Designing a minibinder against a TrkA family potassium uptake protein

A glutamate stands out at this site on the target, a TrkA family potassium uptake protein from Bacillota. It places a negative charge right beside a greasy patch of methionine, isoleucine and valine, so a binder meets two kinds of chemistry at once. All structures and binding effects here are computed predictions, not measurements.

The target sequence: MKKQQYIVFGLNRFGTSVARTLAAAGNEVVAVDQDADRVAQIADDVSYAVQVDVADEDAMSGLGMEHMDGAVIAVASNMEASIVIAMKCKEYNIPQIIATGKNEVHGKVLKKLGVTRVVFPEVEMGARVGKYLTARDFSDWINLSNDYSMVEMAIPSAWVGKTLRELDLRNKYGMNIAGIRINNHMNLQFSPDEKLQKDMQMYVIGKDKDLQHFNG

The 65-residue starting binder: DDLYDFYFELLLKTLVQMDDGGDPKENEKKYNQLLDNIEDFAKGDKKIERLVKHFRRAVKVFAKQ

Co-folded model of the target and the binder:
Amino acid sequence: MKKQQYIVFGLNRFGTSVARTLAAAGNEVVAVDQDADRVAQIADDVSYAVQVDVADEDAMSGLGMEHMDGAVIAVASNMEASIVIAMKCKEYNIPQIIATGKNEVHGKVLKKLGVTRVVFPEVEMGARVGKYLTARDFSDWINLSNDYSMVEMAIPSAWVGKTLRELDLRNKYGMNIAGIRINNHMNLQFSPDEKLQKDMQMYVIGKDKDLQHFNG
Amino acid sequence: DDLYDFYFELLLKTLVQMDDGGDPKENEKKYNQLLDNIEDFAKGDKKIERLVKHFRRAVKVFAKQ
């Protein structure tokens, strides 16, 4: 696996998690925050932990930004600092720039300034938790796109003993079968003529609205 | 800091709005005039002066695209 170099600005819970995950994968990580305690807490987990006022663009000199394969800007609570850092990352031609956004307008500005991807972690995770809490018949829910997801579900009692061909799940429920798991064994080539059993778990791809209607 | 928050929000929203259409050079000129007005009104306020400085750089990036 090729070792890469990353810089992470802002060591809140999101930024710290990103920095530790990158370092655990064998990359060189520079972790930056103005709070000395946050820097000290991560110092043993990353290659370099540096105390810098992230709002001060002159203080970013000497961080080795010209060598970075990617940057993470996790300072959405200080929208001005995130804008300054984004402009600097672009000036150094960092090819992957990911930033947390405070709101839609802030995110649009960051994207236009050259940020590769803007994320809204609380909104995204909140939506995922909400879907999980409403997913009575699904044991797992994975977003695949804006309006499609993959879910894991047990076989409803009414379907036990029936085949996928008999059930016609695509036409009746908008549910496309991706695979069937028995214990820890996944079968991606499950025959539509084989009968469903109570101990199976189905992996289903469908539109969020179709999956939610079935689950309710 | 109410004045800082007001100008920050104005500058941020206006930057997005100028990107929605029109002549990029004329939009940059109008945005810089807005920045000049803010700088003149808030002369001596270091936080707002810094804010103006940063958005002058940002509008240049917007205008190049």
């Amino acid at each position: 696996m090729k070792k890469q170099q990353y810089i992470v600005f802002g060591l809140n819970r999101f930024g710290t998690s990103v920095a530790r995950t990158l370092a655990a994968a064998g990359n060189e990580v520079v972790a930056v925050d103005q709070d000395a305690d946050r820097v000290a807490q991560i110092a043993d987990d990353v290659s370099y932990a540096v105390q810098v006022d992230v709002a001060d663009e002159d203080a970013m000199s000497g961080l080795g930004m010209e060598h970075m394969d990617g940057a993470v800007i996790a300072v959405a609570s200080n929208m001005e600092a995130s804008i300054v850092i984004a402009m600097k990352c672009k000036e150094y031609n960092i090819p992957q720039i990911i930033a947390t956004g405070k709101n839609e307008v802030h995110g649009k500005v960051l994207k236009k300034l050259g940020v590769t991807r803007v994320v809204f972690p609380e909104v995204e995770m909140g939506a995922r938790v909400g879907k999980y809490l409403t997913a009575r018949d699904f044991s797992d829910w994975i977003n695949l796109s804006n309006d499609y997801s993959m879910v894991e579900m047990a076989i409803p009692s009414a379907w036990v003993g029936k085949t996928l061909r008999e059930l016609d799940l695509r036409n009746k429920y908008g549910m496309n079968i991706a695979g069937i798991r028995i214990n820890n064994h996944m079968n991606l080539q499950f025959s539509p003529d084989e009968k469903l059993q109570k101990d199976m778990q189905m992996y289903v791809i469908g539109k969020d609205k179709d999956l939610q209607h079935f689950n309710g | 800091d109410d004045l800082y928050d007001f100008y920050f929000e104005l500058l941020l929203k206006t930057l997005v709005q100028m990107d929605d259409g029109g002549d990029p050079k004329e939009n940059e000129k109008k945005y810089n005039q807005l920045l000049d007005n803010i700088e003149d009104f808030a002369k001596g306020d270091k936080k707002i002066e810094r804010l103006v400085k940063h958005f002058r750089r940002a509008v240049k990036v917007f205008a190049k695209q």

That glutamate, E80, begins with hydrogen bonds from the binder's Y4 and H54 and a salt bridge from its R50. The binder's first helix runs across target M79, V105 and V109, while its third covers V84, M87 and L113. Each design adds substitutions to the baseline, the best sequence so far.

R57K and F62Y, both in the third helix, together improve predicted affinity. The lysine keeps the arginine's salt bridge to target E57, gives up one to E91, and escapes the like charge of K88. The tyrosine covers target V109, K112 and L113, as the phenylalanine did. Less repulsion may help, but either substitution could be responsible. Both join the baseline.

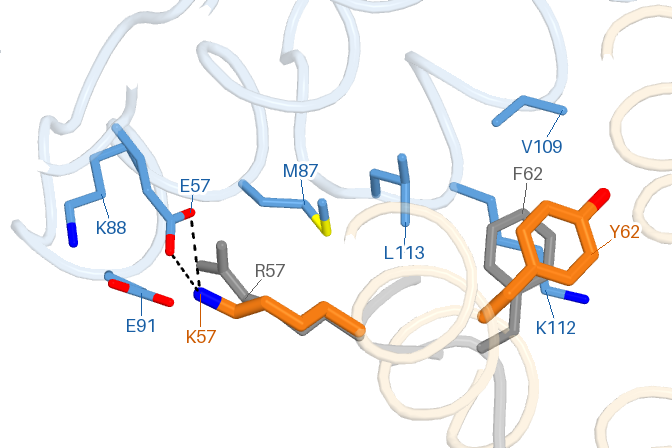
R57K and F62Y near target E57, K88, E91, V109, K112 and L113, with old side chains gray, new ones orange and target residues blue. Only one of the repeated predictions is pictured each time, with dashes for its possible hydrogen bonds; the text counts only contacts that most of the models share.

The design with H54N and Q65N comes out ahead of the baseline in computed affinity. In the third helix, the smaller N54 preserves the hydrogen bond to target E80 and the contact with V84. At the binder's tail, N65 adds a hydrogen bond to the backbone of target K112. Their shares are unclear, and both carry forward.

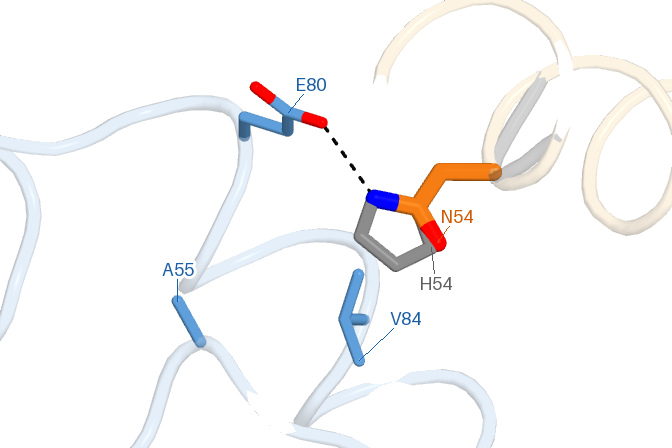
H54N beside target A55, E80 and V84.

With F8V and N65Q, the modelled complex strengthens. The first-helix valine still touches target M79 but leaves E80, while the restored glutamine loses the backbone hydrogen bond. Elsewhere, binder L12, F55 and V61 gain contacts with target M79, I83 and M87, respectively, suggesting that the helices settle differently. This becomes the baseline.

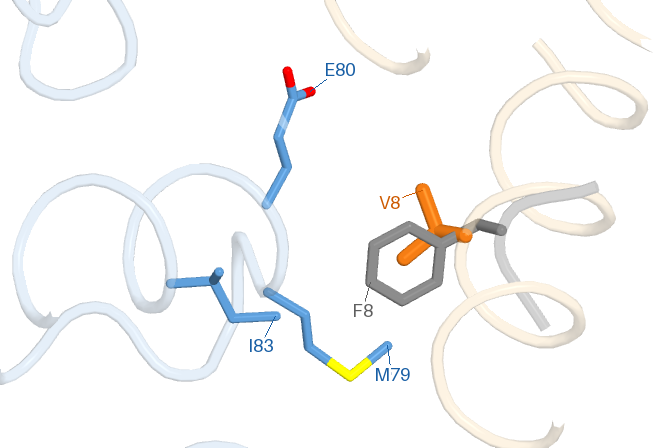
F8V beside target M79, E80 and I83.

The predicted effect of L15E and D19S, in the first helix, is strongly detrimental. Glutamate replaces leucine against target V109, putting a charge on a nonpolar surface. Serine trades the salt bridge to target K112 for a hydrogen bond and some packing. Either change could be costly, and neither is kept.

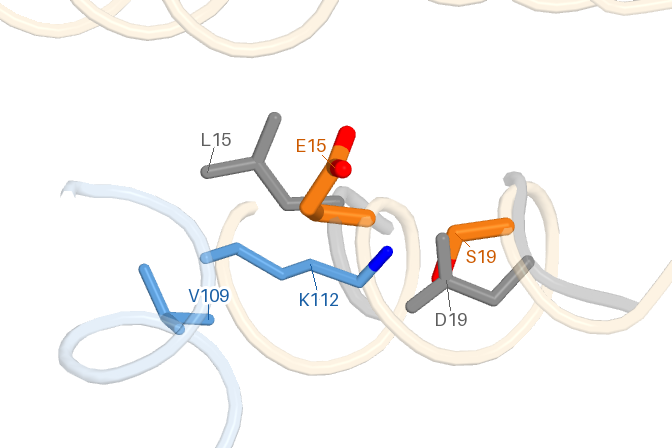
L15E and D19S with target V109 and K112.

A design carrying K13Y and G21A is expected to fall behind the baseline. The first-helix lysine rests on target V105, whereas the tyrosine only grazes it. Binder position 21, in a loop, has no lasting target contact either way. Lost packing is a plausible cause, though alanine could also strain the loop.

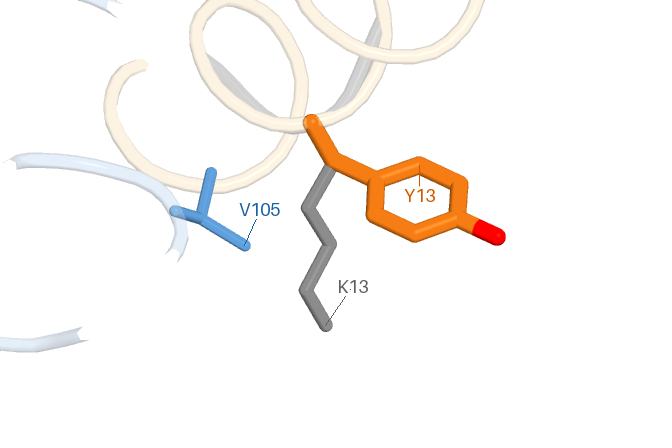
K13Y beside target V105.

With V16S and A58P, the binder is predicted to hold the target far less tightly. Serine leaves target V105, although it gains a backbone hydrogen bond with K108. Proline keeps the alanine's contact with target M87 and reaches L113, but it lacks the amide hydrogen a helix needs and may distort the third helix. Binder F55, V61 and Y62 lose their respective contacts with target I83, M87 and V109.

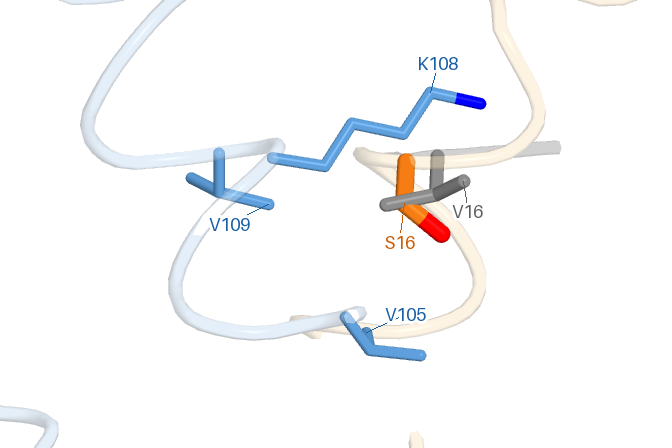
V16S with target V105, K108 and V109.

For Y4D and L12K, predicted affinity is severely compromised. In the baseline's first helix, Y4 hydrogen-bonds to target E80 and L12 nestles among M79, I83 and V109. The new binder cannot be placed reliably, so its contacts are unknown. Aspartate could repel E80, and lysine would bring a charge into a hydrophobic patch.

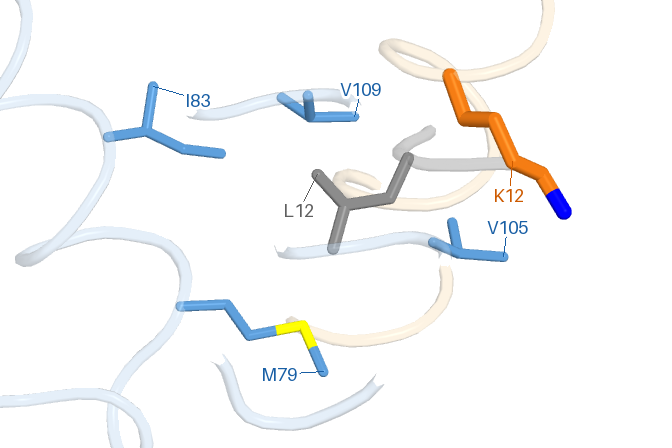
L12K with target M79, I83, V105 and V109.

Set against the baseline, L15F with F55D comes out far behind in computed affinity. The new phenylalanine spreads from target V109 onto K112 and L113, while binder Y62 loses V109 and L113, and binder D19 yields its K112 salt bridge to neighboring D20. In the third helix, the aspartate abandons target I83. Crowding and lost hydrophobic cover are both plausible causes.

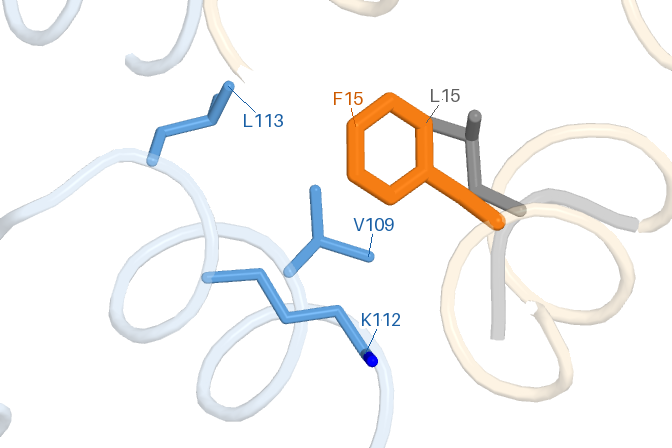
L15F with target V109, K112 and L113.

K13Y and V16P together weaken the modelled complex. This time the tyrosine maintains contact with target V105, while the proline shifts from V105 to V109 and stays against K108. The contacts explain little, though proline may disturb the first helix and K13Y may carry its own cost.

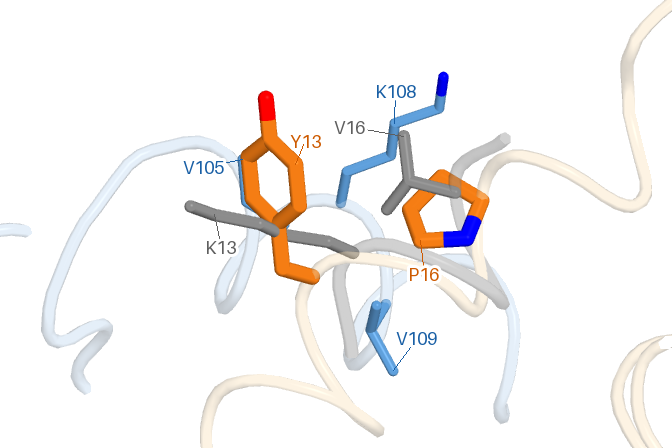
V16P and K13Y with target V105, K108 and V109.

The computed effect of K57L and V61L on binding is about neutral. Binder L57 exchanges the salt bridge to target E57 for contact with M87, and binder L61 keeps M87 but loses target L113. New packing may offset the losses, so that salt bridge seems dispensable here. The baseline stays.

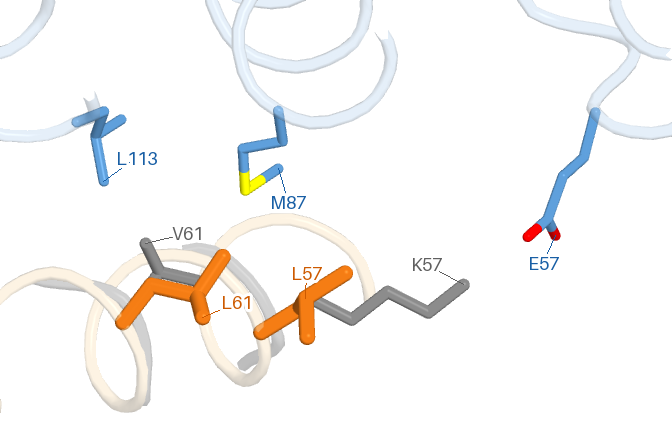
V61L and K57L with target E57, M87 and L113.

If V16Y and Q65R are made together, the prediction puts them behind the baseline. Tyrosine touches target V105 and K108, just as valine did. Arginine adds a hydrogen bond to the backbone of target K112 but brings its positive charge near K90. That repulsion, or the ring's bulk, may outweigh the new bond.

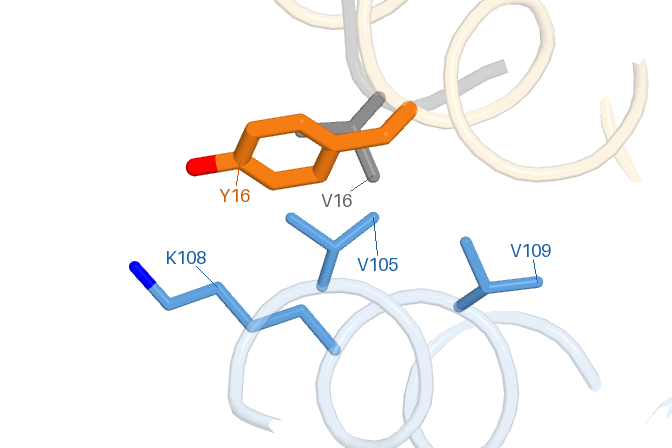
V16Y with target V105, K108 and V109.

With L15H and K57R, the modelled binder grips the target much less tightly. Histidine still meets target V109 but is more polar than leucine, and binder Y62 again slips off V109 and L113. Arginine keeps the bridge to target E57 and adds contact with M87. Disruption around V109 is a reasonable guess, though the substitutions are not separated.

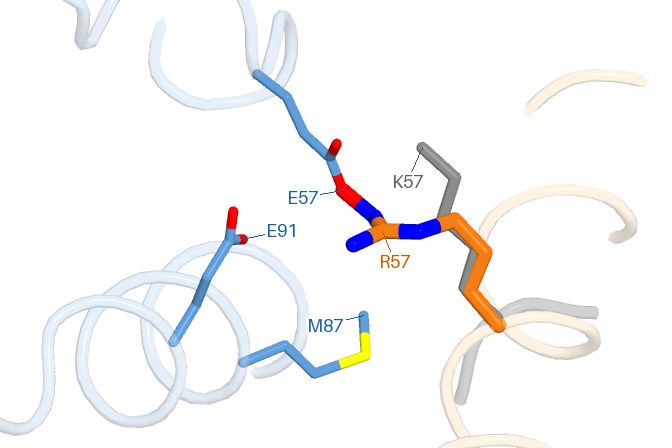
K57R with target E57, M87 and E91.

Predicted affinity drops sharply for N54Y and K57Y. These replace the asparagine bonded to target E80 and the lysine paired with target E57. No trustworthy bound arrangement emerges, so it is only an inference that the large rings fit poorly along this part of the third helix.

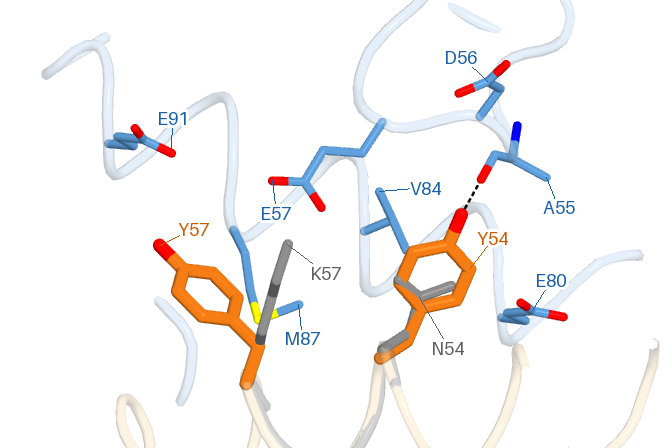
N54Y and K57Y near target E57, E80, V84 and M87.

The design with D2A and Q65N comes out about even with the baseline in computed affinity. Binder position 2 makes no persistent target contact before or after, and N65 regains the hydrogen bond to the backbone of target K112. That bond apparently adds little, and neither substitution is adopted.

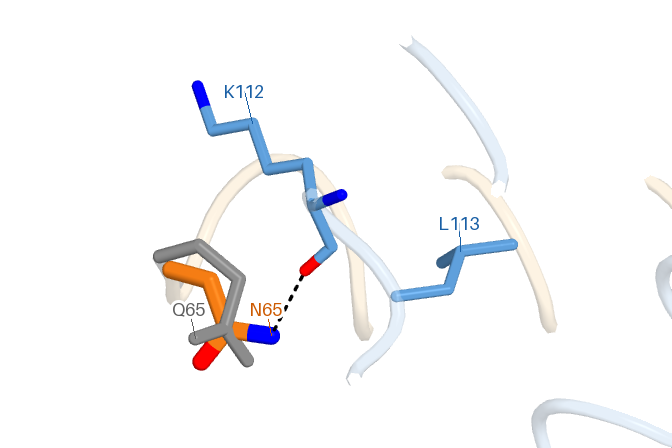
Q65N beside target K112 and L113.

Owing to V8M and V61F, the predicted complex weakens. Methionine extends from target M79 to E80, as the original phenylalanine did. The new ring at binder position 61 keeps target M87 and L113 and also reaches K90 and E91. Both push nonpolar bulk against charged residues, which may explain why broader contact does not pay.

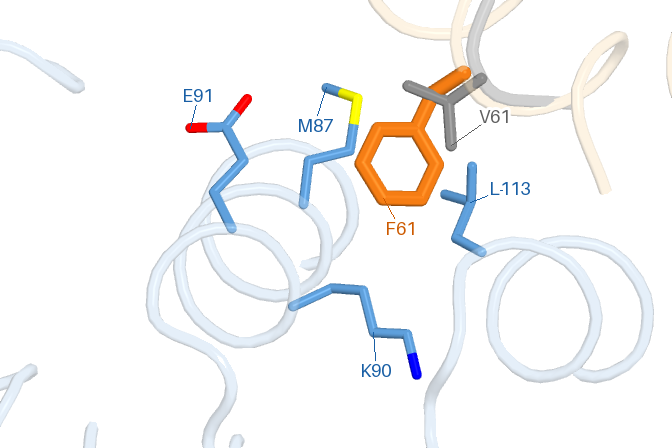
V61F with target M87, K90, E91 and L113.

The expected effect of K57R and A58R on binding is highly unfavorable. In the baseline, K57 pairs with target E57 and the small A58 sits against target M87. The altered binder has no dependable placement, but a long, charged side chain may simply not fit where the alanine was.

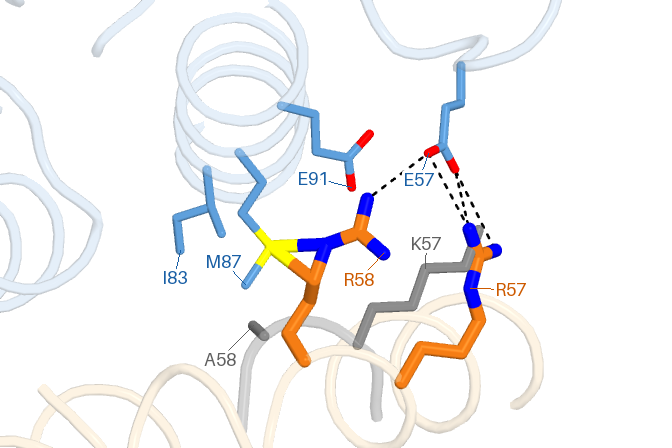
A58R and K57R with target E57, I83, M87 and E91.

The best design overall is therefore the third, which carries F8V, H54N, R57K and F62Y, with glutamine restored at position 65. It is predicted to bind far better than the starting binder, and its interface is modelled with confidence.

Its sequence: DDLYDFYVELLLKTLVQMDDGGDPKENEKKYNQLLDNIEDFAKGDKKIERLVKNFRKAVKVYAKQ

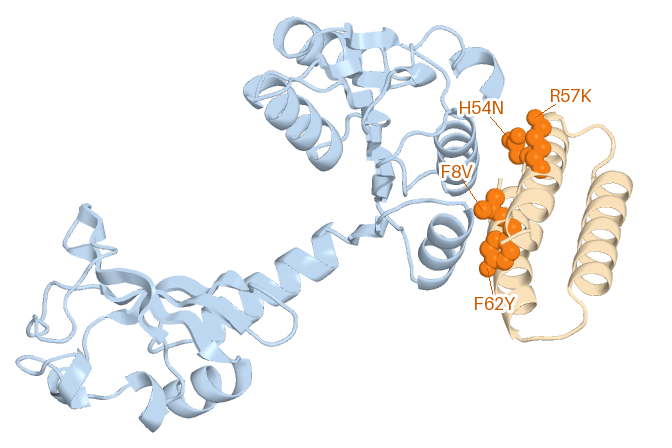
The whole final complex, with the target pale blue, the binder pale orange and side chains that differ from the start as orange spheres.

The predictions favor a binder with a hydrophobic center and polar partners around it. On the first helix, aliphatic V8, L12, L15 and V16 cover target M79, I83, V105 and V109. On the third, aromatic F55 meets target I83, small A58 and V61 lie against M87, and Y62 spans V109, K112 and L113. Target E80 takes hydrogen bonds from binder Y4 and compact N54, plus a salt bridge from R50. Binder D19 pairs with target K112, and binder K57 with target E57, though leucine at 57 is tolerated alongside V61L. Either amide suits the tail.

Because substitutions come in pairs, the cautions are inferences. The predictions favor keeping charged or polar side chains out of binder positions 12, 15 and 55, proline out of the helices, and positive charge away from target K90. They also lean against extra bulk at binder positions 8, 15, 16, 54 and 58, and against a ring at 61, even where the larger side chain touches more of the target.